Designing a minibinder against an antitoxin domain protein

The target is an antitoxin Xre/MbcA/ParS-like toxin-binding domain-containing protein from Pseudomonadota. Its site is mostly helical, with both hydrophobic and polar side chains.

Target sequence: MTHAQLAQSKVVSGFVDSLQEPRTPYISPKRLSQALGVKVANLAQLTGVHRNTLRNPSSERLQGRMREMVKVISAATELTGDVDKAIYWYRNEPIADYGHRTAAELVAGGQVEAVLAFIRDLENGARG

Starting minibinder, 68 residues: ESREFDRIFREYSRTMNFKGQVALNRFKEEFYGFGSPASKRRFARRRLRRTKDPTMRRAIRELLRVLQ

Structure prediction before any mutation:
């Protein structure tokens, strides 16, 4: 085990920890939207929930969708070692195999497992 | 020397798409796993022979320049 691997693990855990409200197990929509560089109102589109669902930040539906987003971003961060690069990819980089949709679009459309499979395939091909 | 390697990895990472950055990060992990300049140099030369991506090749060559 290398110091670089420990640093990457700390990068991911720091990101995940930064998204939680103090003394709660819940992901904060405000903190997640800030990390993504979007307004809280735009989180409905990214999570694929109706805007009315944002009224209840602790709803199971919203929390489940945010956990899926964080899972994808965290998996990408493990590969890059850099959460900001993973978020940029998540929001902006088209994935050719999925009709040039971004990871964000796929997750919003309910295809989180396709994105995770893509990440796993990339990890296997990059093991070097 | 370590600061120079980190600078090179940062600079080249910024110019790459996601797939390239994943590959560069994996190379970086292996590169730092070698404890001596000589072993780092041998690893980098070996990897350069097998690397076709032009940006990755440039990064490796710059690391080798630092290791001279």
């Amino acid at each position: 085990m290398t110091h670089a691997q420990l640093a990457q693990s700390k990068v991911v855990s720091g990101f995940v920890d930064s998204l939680q409200e103090p003394r709660t197990p819940y992901i904060s929509p405000k903190r997640l939207s800030q990390a993504l560089g979007v307004k809280v109102a735009n989180l409905a589109q990214l999570t694929g929930v109706h805007r009315n669902t944002l009224r209840n930040p602790s709803s199971e539906r919203l929390q489940g969708r945010m956990r899926e987003m964080v899972k994808v971003i965290s998996a990408a961060t493990e590969l890059t070692g850099d959460v900001d690069k993973a978020i940029y990819w998540y929001r902006n980089e088209p994935i050719a195999d999925y009709g040039h949709r971004t990871a964000a679009e796929l997750v919003a459309g309910g295809q989180v497992e396709a994105v995770l499979a893509f990440i796993r395939d990339l990890e296997n091909g990059a093991r070097g | 020397e370590s600061r120079e390697f980190d600078r090179i990895f940062r600079e080249y990472s910024r110019t790459m798409n996601f797939k390239g950055q994943v590959a560069l990060n994996r190379f970086k992990e292996e590169f730092y796993g070698f404890g001596s300049p000589a072993s780092k140099r041998r690893f980098a030369r070996r990897r350069l022979r097998r690397t076709k991506d032009p940006t990755m090749r440039r990064a490796i060559r710059e690391l080798l320049r630092v290791l001279q």

At the start, the binder's second helix sets F18 against target A76, T80, W89, F118 and L122, and V22 against target L79 and L122. Further along, binder N25 hydrogen bonds to the backbone of target L79, and binder E29 to target Q8. All structures and outcomes here are computed, with nothing measured in a lab. Each variant mutates the running best binder, initially this starting design.

What does N17->S + Q21->A + V22->I + A59->M do?

Prediction: The variant comes out behind. Binder I22 keeps valine's partners, A21 touches target T80 and K85, and S17 and M59 make no lasting contact. A backbone hydrogen bond forms from binder S13 to target K85, while that from binder F18 to target E93 disappears. No single mutation can be blamed.

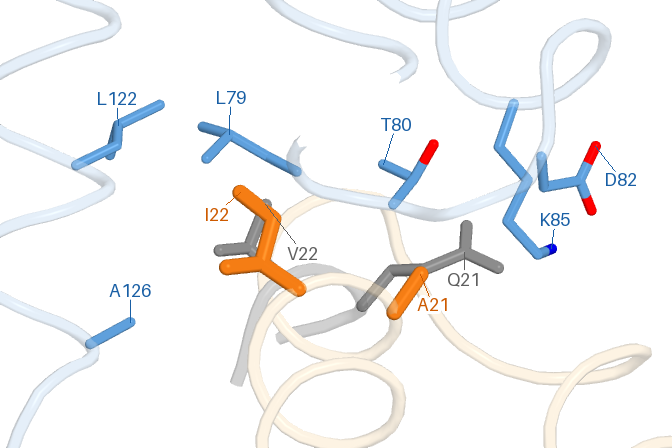
V22->I and Q21->A near target L79, T80, K85 and L122, with old side chains gray, new ones orange and target residues blue. Here and below, any dashes link polar atoms that lie close in one sampled model; a bond that most other predictions lack is treated as absent in the text.

How does F18->Y + V22->L + R26->P + R47->K fare?

Prediction: It is far less likely to bind, by the model, which cannot place it reliably. Tyrosine may bring an unwelcome hydroxyl to the hydrophobic patch around target W89, and proline may disrupt the binder's second helix.

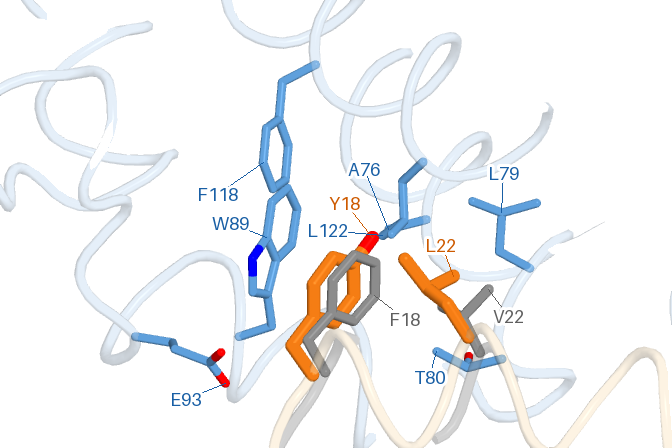
F18->Y and V22->L, laid onto the earlier design's pose, near target L79, W89 and L122.

What follows from M16->L + N25->W + E29->D?

Prediction: Predicted affinity is much lower, and no dependable arrangement emerges. Tryptophan probably cannot fit where binder N25 meets the backbone of target L79, and the shorter aspartate may struggle to reach target Q8.

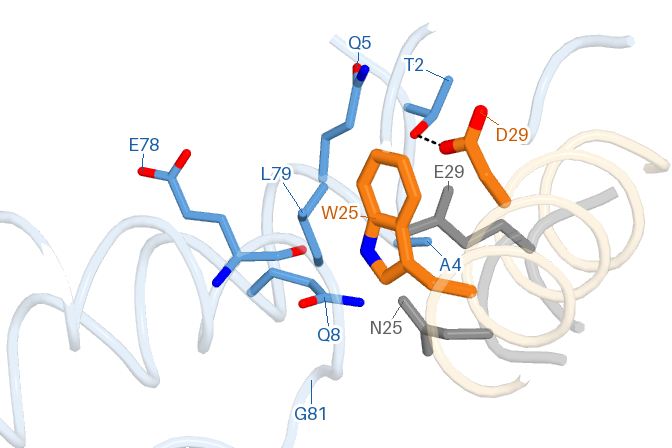
N25->W and E29->D near target A4, Q8 and L79.

What about Q21->A alone?

Prediction: The modelled interaction gets stronger, making this the running best. Alanine still rests against target K85, while the backbone of binder S13 now bonds to that lysine and binder N25 settles against target L79. A small, helix-favoring side chain plausibly allows a closer fit. The first variant's setback therefore seems to involve its other mutations.

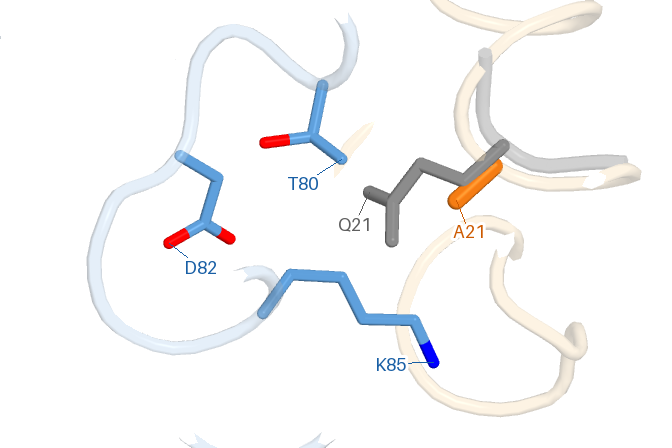
Q21->A near target T80, D82 and K85.

How does the model respond to S13->T + A21->D + N25->E + Y32->F?

Prediction: This variant falls far behind, with its placement uncertain. Binder A21 and N25 had lain against target K85, L79 and T80. Acids may be costly to bury there, and glutamate cannot donate a hydrogen bond to a backbone carbonyl as asparagine can.

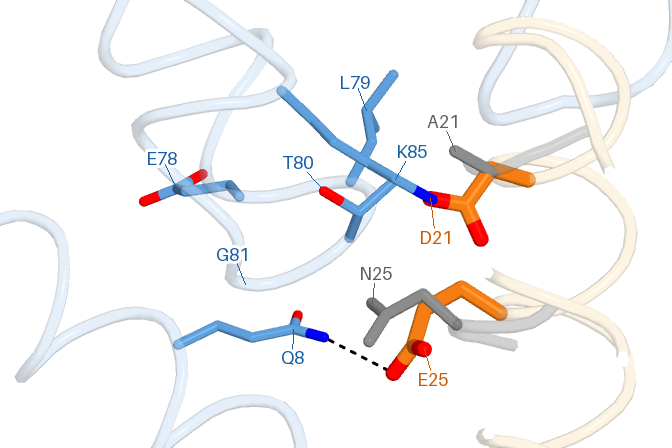
N25->E and A21->D near target Q8, L79, T80 and K85.

Where does F18->I + N25->Y + R26->S lead?

Prediction: Predicted affinity decreases sharply, and the model finds no convincing complex. The binder gives up its ring against target W89, its amide at target Q8 and L79, and its arginine at the backbone of target E123. Any of these could matter.

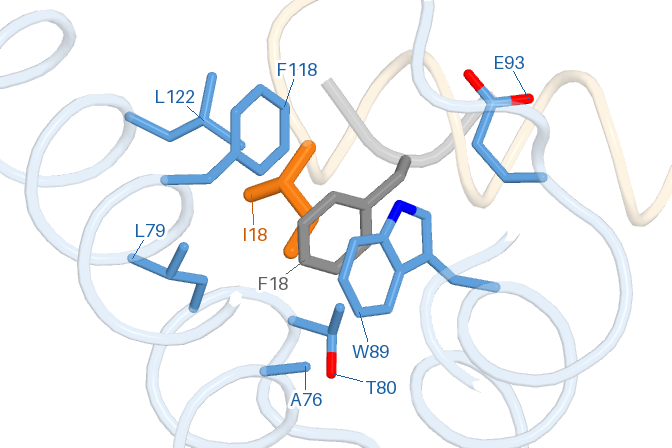
F18->I near target A76, W89, F118 and L122.

What happens with K19->Q + V22->K + E29->R?

Prediction: By the model, binding is much less likely, and the geometry is too doubtful to read. One possible cause is charge replacing binder V22 against hydrophobic target L79. Arginine may also be too long for the spot beside target A4 and Q8.

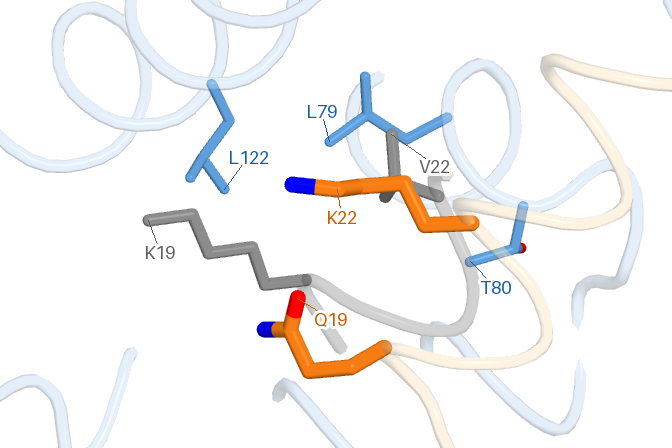
V22->K and K19->Q near target L79, T80 and L122.

How does S13->G + R14->K + E29->Q compare?

Prediction: Predicted affinity is higher, and all three mutations carry forward. Binder Q29 retains target A4 and Q8 and adds a hydrogen bond to the backbone of target Q5, perhaps because an amide can donate as well as accept. Binder G13 keeps the backbone bond to target K85, which binder K14 only grazes. Binder D6 and Y32 now engage target H3, although binder F18 loses its bond to target E93. The credit belongs to the set.

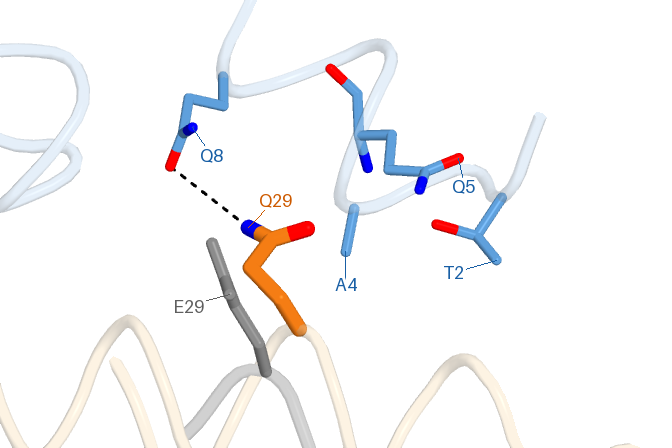
E29->Q near target A4, Q5 and Q8.

What does R3->E do?

Prediction: Predicted affinity is about the same, so the running best keeps R3. Neither side chain at this position in the binder's first helix holds a contact with the target, which may explain why reversing the charge matters little.

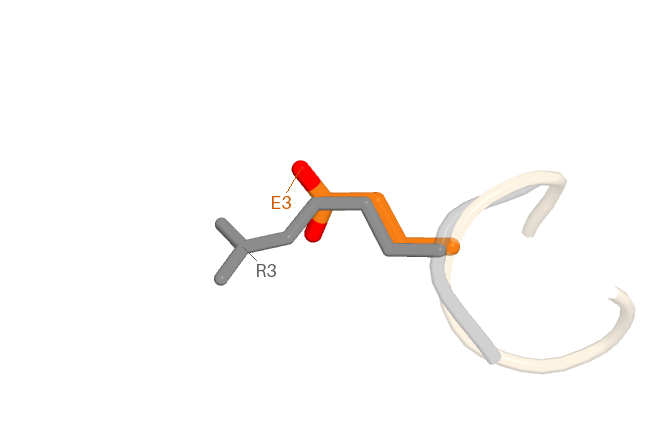
R3->E, with no target residue close enough to draw.

What comes of F18->I + R26->N + Q29->G?

Prediction: The modelled interaction gets weaker. The binder shifts, and its I18 reaches target W89, F118 and L122 but leaves target A76 and T80. Binder N26 merely brushes target A126, and glycine has no side chain to bond with target Q5 and Q8. Bonds to target H3 and K85 also go, suggesting a general loosening.

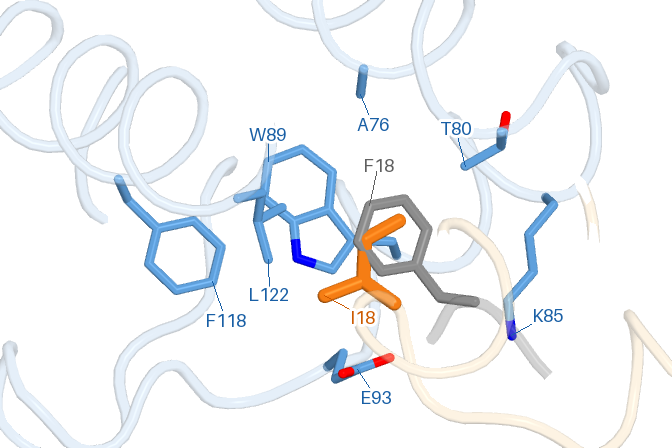
F18->I near target T80, W89, F118 and L122.

How about S2->N + N17->S + N25->Q + R26->K?

Prediction: It comes out far behind. Binder Q25 still bonds to target Q8 but loses the backbone bonds to target E78 and L79, so it may be too long. Binder K26 sits near target R127, where like charges could repel. Binder positions 2 and 17 have little contact before or after.

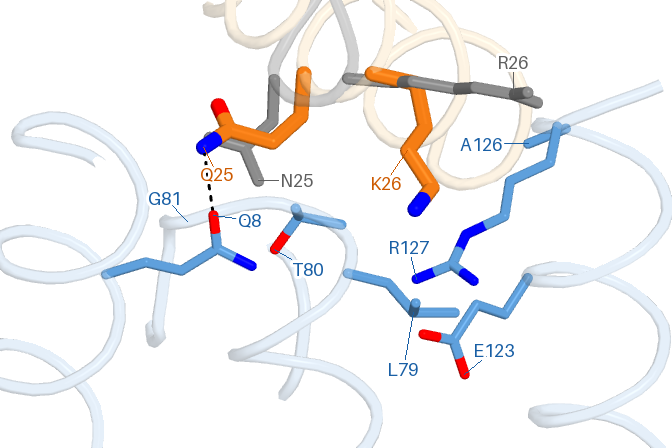
N25->Q and R26->K near target Q8, L79 and R127.

Where does E30->N + Y32->F + S39->E + R42->A land?

Prediction: It comes out ahead and becomes the running best. Binder F32 lies against target H3 and A4 just as tyrosine did, and the other mutated positions have no stable target contact. The backbone of binder K14 gains a bond to target K85, but the contacts do not reveal which mutation helps.

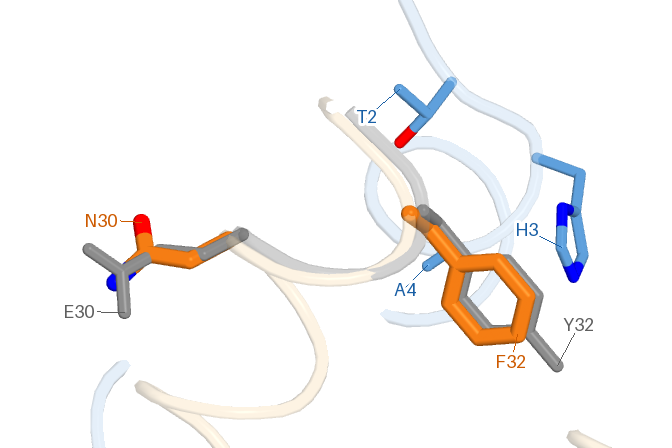
Y32->F and E30->N near target T2, H3 and A4.

What is the effect of G13->Y?

Prediction: Predicted affinity decreases greatly. Tyrosine keeps the backbone bond to target K85 and adds a bond to the backbone of target T80. However, binder D6 and F32 lose target H3, and binder Q29 loses its bond to target Q5. The bulky ring may nudge the binder away from the target's N-terminal end, a cost that one new hydrogen bond need not repay.

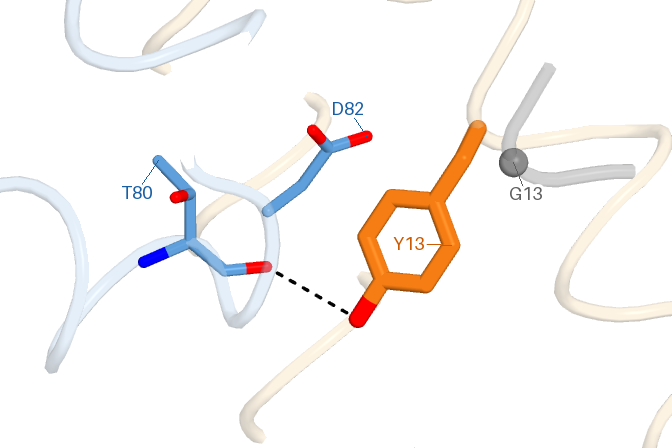
G13->Y near target T80 and D82.

How does K19->M + K28->M + Q29->L + F32->N fare?

Prediction: The modelled interaction gets much weaker. Binder M19 gains contact with target L122, while M28 makes none that lasts. Binder L29 touches target A4 and Q5 but cannot form glutamine's hydrogen bonds, and binder N32 and D6 no longer hold target H3. These losses seem to outweigh the added hydrophobic contact.

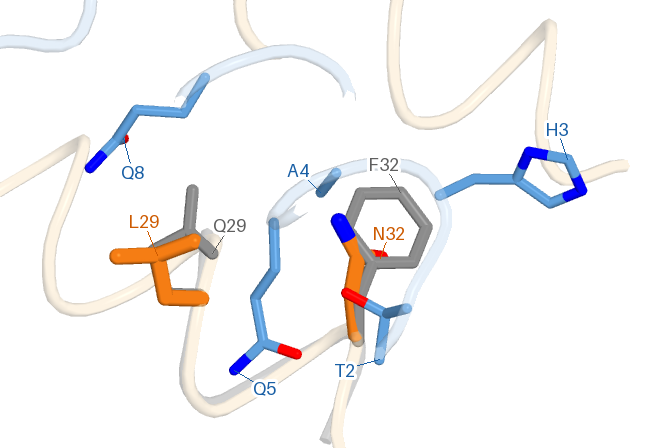
Q29->L and F32->N near target H3, A4, Q5 and Q8.

What follows from K14->A + R26->K + Q29->N + F32->A?

Prediction: The model finds it far less likely to bind. Binder A14 preserves the backbone bond to target K85, but the shorter binder N29 misses target Q5, and binder A32 leaves target H3 and A4. The binder shifts and gains contacts around target R127 and G128, apparently a poor trade.

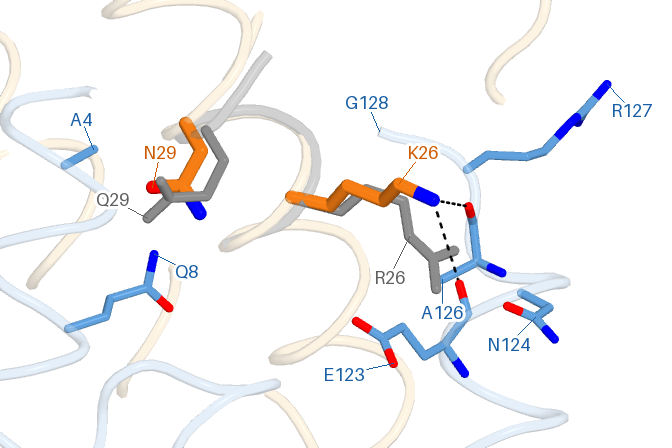
R26->K and Q29->N near target A4, Q8, E123 and A126.

What happens with S2->K + M16->V + R26->M + F32->W?

Prediction: Predicted affinity is far lower. Binder M26 exchanges arginine's bonds to the backbone of target L122 and E123 for packing against target L79, A126 and R127. Binder W32 keeps target A4 but loses target H3, perhaps because the larger ring fits poorly. Binder V16 retains its backbone bond to target K85, and binder K2 stays free.

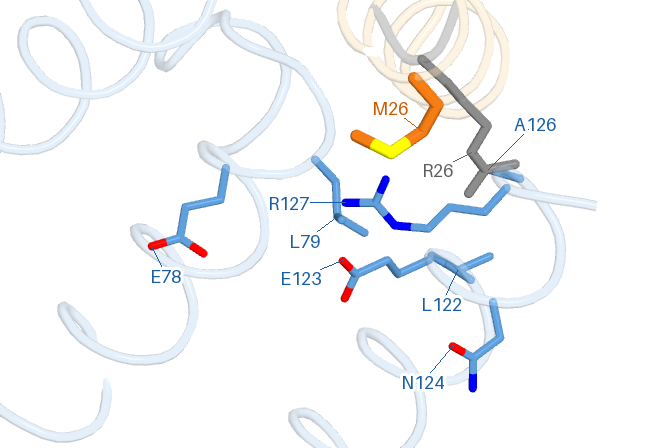
R26->M near target L79, L122, E123 and R127.

The best design overall carries S13->G + R14->K + Q21->A + E29->Q + E30->N + Y32->F + S39->E + R42->A. Its predicted affinity is far higher than the start's, and its interface is modelled with confidence.

Final sequence: ESREFDRIFREYGKTMNFKGAVALNRFKQNFFGFGSPAEKRAFARRRLRRTKDPTMRRAIRELLRVLQ

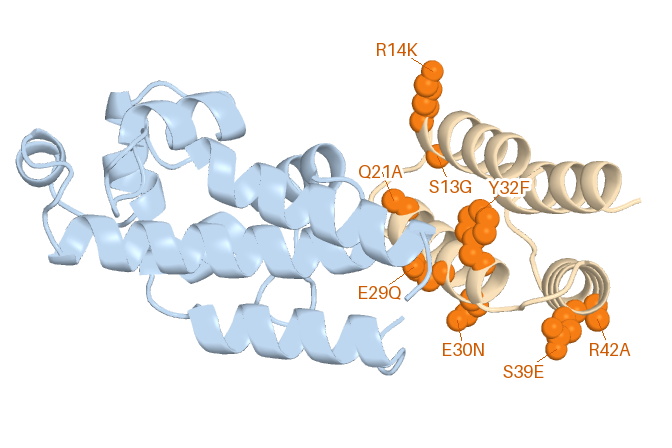
The final complex, with the target pale blue, the binder pale orange and side chains that differ from the start as orange spheres.

The predictions favor a binder whose second helix carries the interface. On its hydrophobic stretch, they favor phenylalanine at 18 against target A76, T80, W89 and L122, a small alanine at 21 against target T80 and K85, and valine at 22 on target L79. Further along, they favor asparagine at 25 for target Q8 and the E78 and L79 backbone, arginine at 26 for the backbone of target L122 and E123, glutamine at 29 for target Q5 and Q8, and a phenylalanine-sized ring at 32 on target H3 and A4. Binder D6 also holds target H3, while the binder backbone at 13, 14 and 16 holds target K85.

They disfavor a bulky ring at binder position 13, charge at 21 or 22, larger residues at 25, and changes that give up target H3 and Q5. Among the interface mutations, only Q21->A and G13->Y are tested alone, so the other preferences are inferred from combinations.